Student: A loop cysteine sits in the site this nanobody is modelled against. The target is a Bacteroidota protein containing the N-terminal domain of the thiol:disulfide interchange protein DsbD.

Target: MALNAQLINPVSWTFSAKKLGTNTYEIHMTATIQDGWHLYSQNQPEDAIAIPTTFTINPNPLIKLNGKVKEKGKLEKFIDKTLDLSANQYSDKVEFMQVVNLKGKAKTNFSGSVEYQTCDNKKCLPPKTVNFNVALN

Starting nanobody: QVQLQESGGGLVQAGGSLRLSCAASGNTYSFYYMGWYRQAPGKEREFVAAINWRGKTNYADSVKGRFTISRDNAKNTVYLQMNSLKPEDTAVYYCASLLGSYWGQGTQVTVSS

Modelled complex:
Amino acid sequence: MALNAQLINPVSWTFSAKKLGTNTYEIHMTATIQDGWHLYSQNQPEDAIAIPTTFTINPNPLIKLNGKVKEKGKLEKFIDKTLDLSANQYSDKVEFMQVVNLKGKAKTNFSGSVEYQTCDNKKCLPPKTVNFNVALN
Amino acid sequence: QVQLQESGGGLVQAGGSLRLSCAASGNTYSFYYMGWYRQAPGKEREFVAAINWRGKTNYADSVKGRFTISRDNAKNTVYLQMNSLKPEDTAVYYCASLLGSYWGQGTQVTVSS
Repeated sequence: MALNAQLINPVSWTFSAKKLGTNTYEIHMTATIQDGWHLYSQNQPEDAIAIPTTFTINPNPLIKLNGKVKEKGKLEKFIDKTLDLSANQYSDKVEFMQVVNLKGKAKTNFSGSVEYQTCDNKKCLPPKTVNFNVALN
Repeated sequence: QVQLQESGGGLVQAGGSLRLSCAASGNTYSFYYMGWYRQAPGKEREFVAAINWRGKTNYADSVKGRFTISRDNAKNTVYLQMNSLKPEDTAVYYCASLLGSYWGQGTQVTVSS
């Protein structure tokens, strides 16, 4: 009970891998977002000042990244014409997905971090970094 | 509770400079995104400049190259350095918290020809 009174953390992350083929995995990095809060897309309008969600993937010689981290969710294009603000954001849930190819048969891990900021309509929490380490094979 | 207080306005000749300050107090979680707006008599309030807490900026086309927004996070203060002022810059200048829609009282800038 005391721990809940000390924490404001409106985003819960899960990290998993889905095998797509013999040497191919799809990594799922899923944010579940509390009502009233939002998380920013990796891709922001050019003149936006919103801090984009950023993935940093640790180098691993056994893994080749296939393409960029993709987003799956209901994209919200926030615009406030009075304040001349725009941002790309998500509520409720968003999945970030990275396809990877293994360069061999050894067991290995896909690891890295995500930096994100969550805001409601009045305030933002400090940006946070969450580490992930997903086993492959 | 958020309070924003502008200062530094005044009368200046065209071509001159002024530096506006915006002292912010209260919930600092409302200060990640800050901006300056202005309103001339008979006109709607318009965007001037915005800054996030990491220093990324955006400017209205009419002030690019002449105005610089900056911030001092230790003092919770946002600045607007206004150079090469023109009579059309005459307005009340407002500091704003962009997410909470908090506004200061405004400071008058008058640029004479």

How does the binder meet that cysteine?

Tutor: Numbering each chain sequentially, that is target Cys124. The binder's Tyr29 forms a backbone hydrogen bond with it, while its Tyr32, Tyr33 and Leu99 gather around it. All structures and binding outcomes here are computed predictions, not measurements.

Student: Sum up what L99I does to binding.

Tutor: It enhances predicted binding. In CDR3, Leu99 touches target Cys119, Lys122, Lys123 and Cys124; isoleucine keeps all but Cys119. Its earlier branching may fit this loop better, though the contacts alone don't explain the gain. This mutant becomes the parent sequence, on which further changes are made.

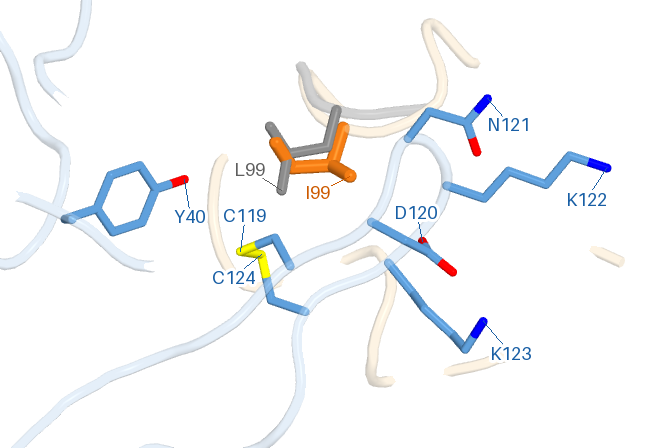
L99I beside target Cys119 and Lys122 to Cys124, with the old side chain gray, the new one orange and target residues blue. Each close-up shows one of several predicted models, with close polar atoms joined by dashes; some don't hold up in repeat predictions, and the text doesn't count them.

Student: Which binds more tightly, G100A or the parent sequence?

Tutor: The parent sequence, by prediction. Binder Gly100 makes a backbone hydrogen bond with target Asn121. Alanine loses it and leans against target Lys122, so the added methyl may disturb a close backbone approach.

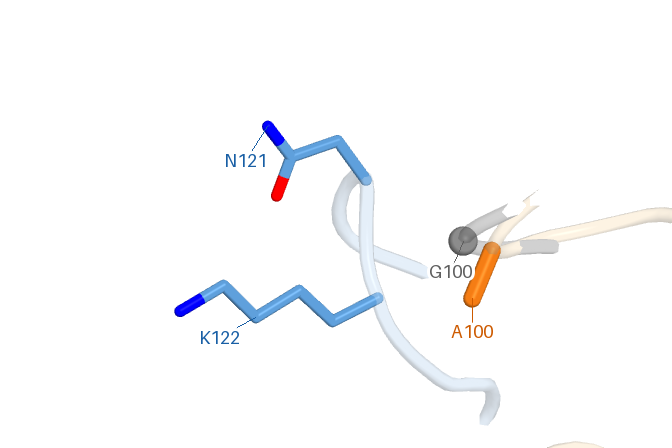
G100A beside target Asn121 and Lys122.

Student: What would you expect from I99G?

Tutor: Expect much weaker binding. Ile99 rests against target Lys122 to Cys124, whereas glycine only grazes Leu83 and Asn121. Removing the side chain probably leaves a gap and loosens CDR3.

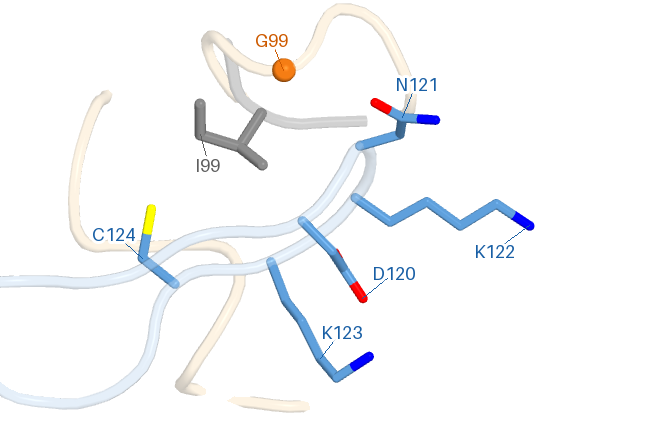
I99G beside target Asp120 to Cys124.

Student: Does N58K make this a weaker binder?

Tutor: No, it is predicted to be a stronger one. In CDR2, Asn58 touches target Asp47 and hydrogen-bonds to its backbone. Lysine trades that bond for salt bridges to target Asp47 and Asp84, plus a hydrogen bond to Asp84's backbone. A long, positive side chain seems well suited to this acidic pair. The change is carried forward.

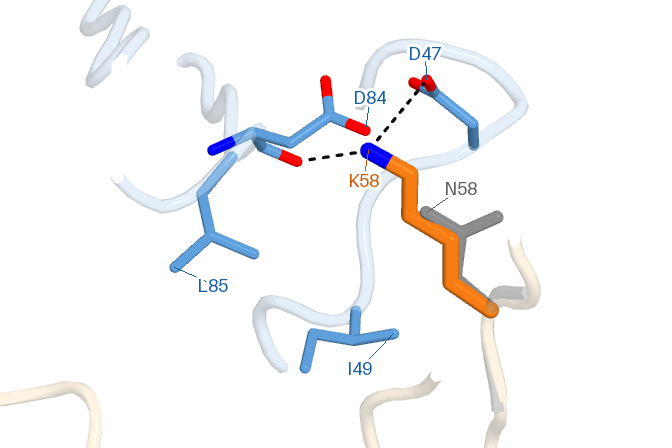
N58K beside target Asp47 and Asp84.

Student: Tell me what going back with I99L does to affinity.

Tutor: It lowers predicted affinity sharply. Leucine regains target Cys119, while binder Tyr33 loses its packing against target Ile51. Isoleucine is thus preferred with or without binder Lys58, suggesting that shape matters more here than extra reach.

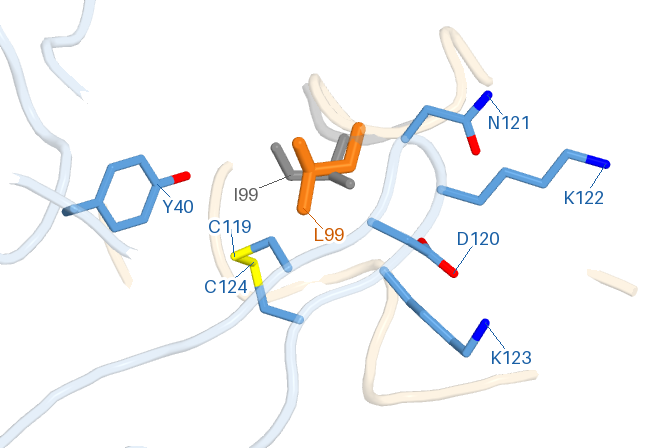
I99L beside target Cys119 and Lys122 to Cys124.

Student: Does I51R in the binder strengthen binding?

Tutor: No, modelled binding gets weaker. Either side chain at this CDR2 position only brushes target Ile49. Elsewhere, binder Tyr32 and Tyr33 lose packing against target Pro127 and Ile51, respectively, so arginine may act indirectly by unsettling the loops.

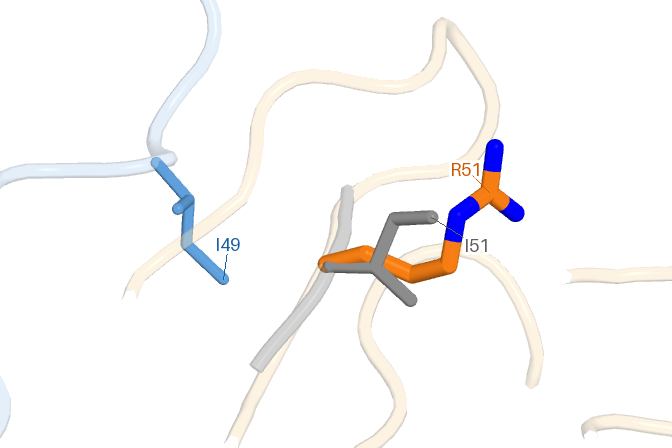
I51R beside target Ile49.

Student: What is the consequence of Y33F with R54S?

Tutor: Greatly reduced binding is predicted. In CDR1, phenylalanine still meets target Ile49, Ala50 and Cys124, but without tyrosine's hydroxyl it loses the hydrogen bonds to Gln117 and the Ile51 backbone. In CDR2, serine gives up arginine's salt bridge to target Glu115 and its contact with Ile51. Either change could be responsible.

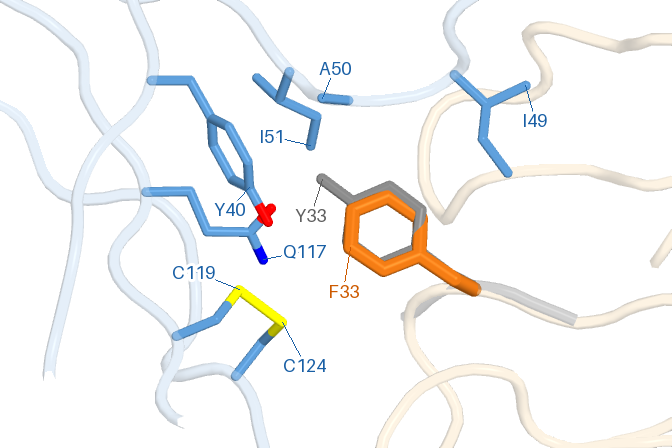
Y33F beside target Ile49, Ile51, Gln117 and Cys124.

Student: Compare the Y29L, Y32I mutant with the parent sequence. Which holds tighter?

Tutor: The parent sequence, by a wide computed margin. Its two CDR1 tyrosines together cover target Ala5 and Lys123 to Pro127. Leu29 retains only target Pro126 and loses the backbone bond to Cys124, while Ile32 hardly reaches the target. The smaller side chains may let CDR1 slip, but this mutant can't separate their effects.

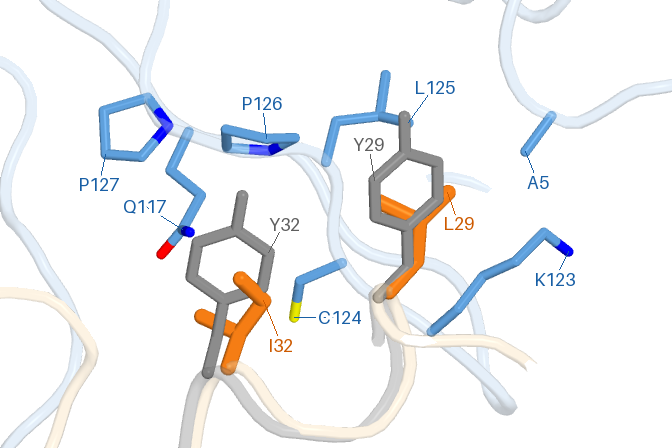
Y29L and Y32I beside target Ala5 and Lys123 to Pro127.

Student: What should I expect from Y29L with W53I?

Tutor: Expect stronger binding, probably. Here Leu29 gives up target Leu125 and Pro126 but keeps Ala5, Lys123 and the backbone bond to Cys124. In CDR2, Trp53 has no lasting contact in the parent sequence, and isoleucine just skims target Ile51. The contacts don't explain the gain, and neither change can take sole credit. Both are carried forward. Since leucine is tolerated here, Y32I looks the likelier problem in the previous mutant.

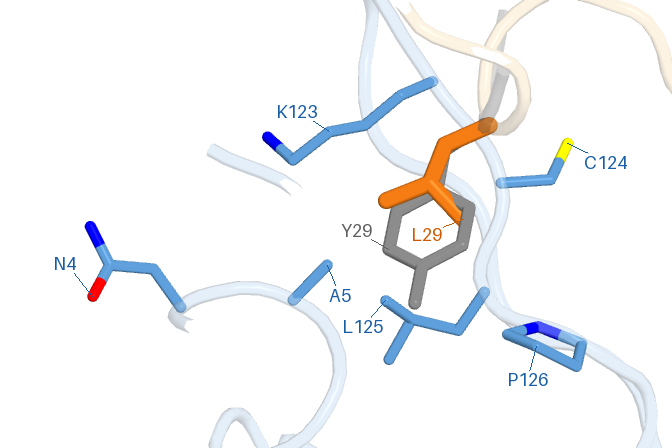
Y29L beside target Ala5 and Lys123 to Pro126.

Student: Do Y32H and I99P together weaken the binder?

Tutor: Yes, it is predicted to be far weaker. His32 gains hydrogen bonds to target Gln117 and the Cys124 backbone, but loses tyrosine's contacts with Leu125 and Pro127. Pro99 keeps isoleucine's partners and adds target Asn121. The smaller ring at 32, proline's constrained backbone, or both may outweigh those additions.

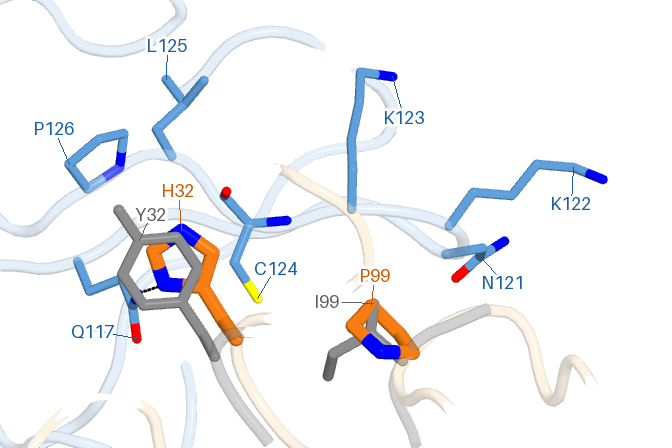
Y32H and I99P beside target Gln117 and Asn121 to Pro127.

Student: Tell me how Y33A affects affinity.

Tutor: It lowers computed affinity greatly. Tyr33 lies against target Ile49, Ala50, Gln117 and Cys124, hydrogen-bonding to Gln117 and the Ile51 backbone. Alanine manages only a faint touch on Ile49. Binder Leu29 also loses its contacts, suggesting that the tyrosine helps position the rest of CDR1.

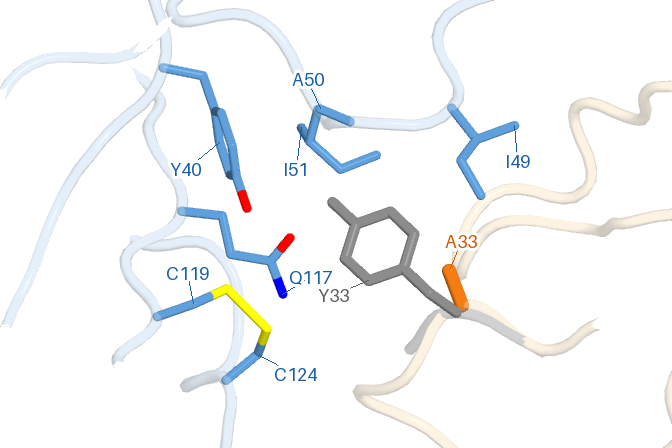
Y33A beside target Ile49 to Ile51, Gln117 and Cys124.

Student: Does R54Y strengthen binding?

Tutor: No, predicted binding stays about the same. Tyrosine preserves the contacts with target Ile51 and Pro127 and replaces the Glu115 salt bridge with a hydrogen bond. Charge appears dispensable if the side chain can both pack and donate a hydrogen bond. The parent sequence keeps Arg54.

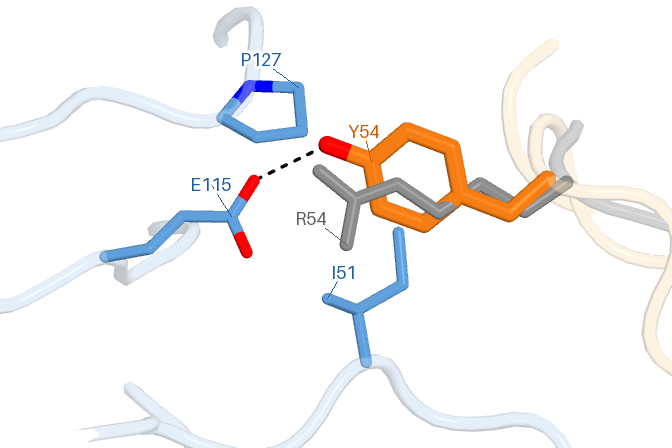
R54Y beside target Ile51, Glu115 and Pro127.

Student: Summarise the effect of I53V.

Tutor: Modelled binding is essentially unaltered. Both side chains make only glancing contact with target Ile51, so trimming a carbon probably costs little. Binder Ile53 stays.

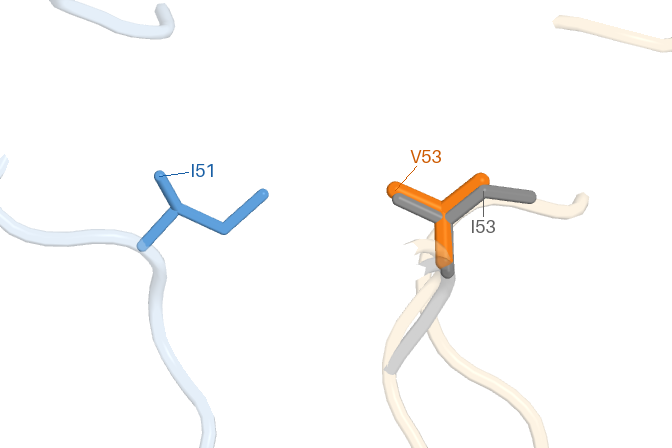
I53V beside target Ile51.

Student: Which binds more tightly, Y33Q with I53K or the parent sequence?

Tutor: The parent sequence is predicted to, by far. The mutant can't be placed reliably on the target, so its contacts are unknown. Losing the ring and hydroxyl of binder Tyr33 is a plausible cause, given Y33A, though a new charge at the peripheral position 53 may contribute.

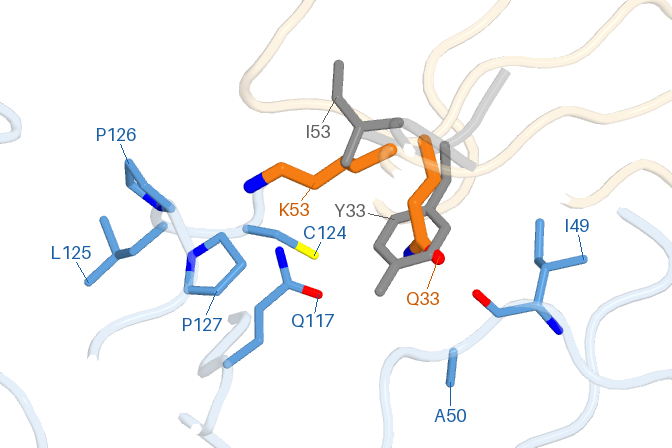
Y33Q and I53K with target Ile49, Gln117, Cys124 and Pro127.

Student: What would you expect from N27R with A50I?

Tutor: Expect far weaker binding. In CDR1, Asn27 scarcely meets target Met1, whereas arginine presses against target Lys123, bringing positive charges together. In CDR2, isoleucine turns alanine's slight contact with target Ile49 into a full one. Repulsion at the first position or crowding at the second could explain the drop.

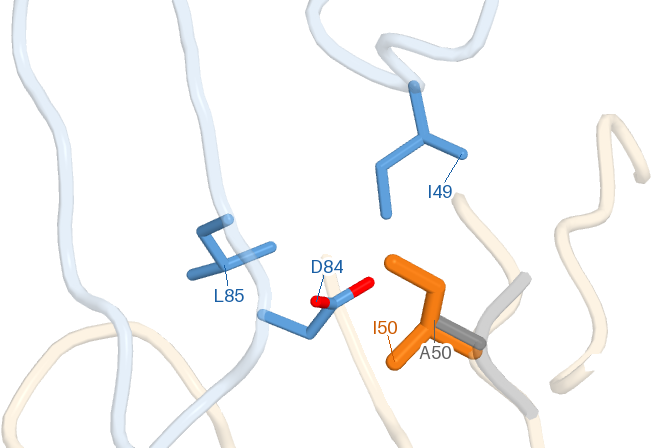
A50I beside target Ile49, Asp84 and Leu85.

Student: Which design comes out best overall?

Tutor: The one carrying Y29L, W53I, N58K and L99I. It is predicted to bind far better than the starting nanobody, with a confidently modelled interface.

Final sequence: QVQLQESGGGLVQAGGSLRLSCAASGNTLSFYYMGWYRQAPGKEREFVAAINIRGKTKYADSVKGRFTISRDNAKNTVYLQMNSLKPEDTAVYYCASLIGSYWGQGTQVTVSS

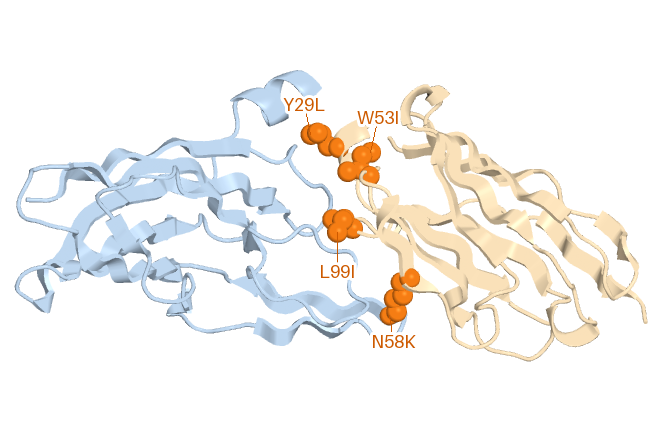
The final complex, with the target pale blue, the binder pale orange and side chains that differ from the start as orange spheres.

Student: So what does this target want from a binder?

Tutor: The predictions favor a close fit around its Cys124 loop. On the binder, that means tyrosine at 33 for packing and hydrogen bonds, probably a large aromatic at 32, isoleucine at 99 and glycine at 100. Position 29 can bond to the target backbone as either tyrosine or leucine. Lysine at 58 suits target Asp47 and Asp84, arginine or tyrosine at 54 suits target Glu115, and 53 accepts isoleucine or valine. Binder Tyr37, Phe47, Leu98 and Trp103 cover target Leu83 to Leu85, though no mutant tests them.

The predictions disfavor stripping the ring from binder position 33, leucine or glycine at 99, alanine at 100 and arginine at 51. Less certainly, because those changes come in pairs, they also argue against shrinking 32, proline at 99, extra bulk at 50 and a positive charge beside target Lys123.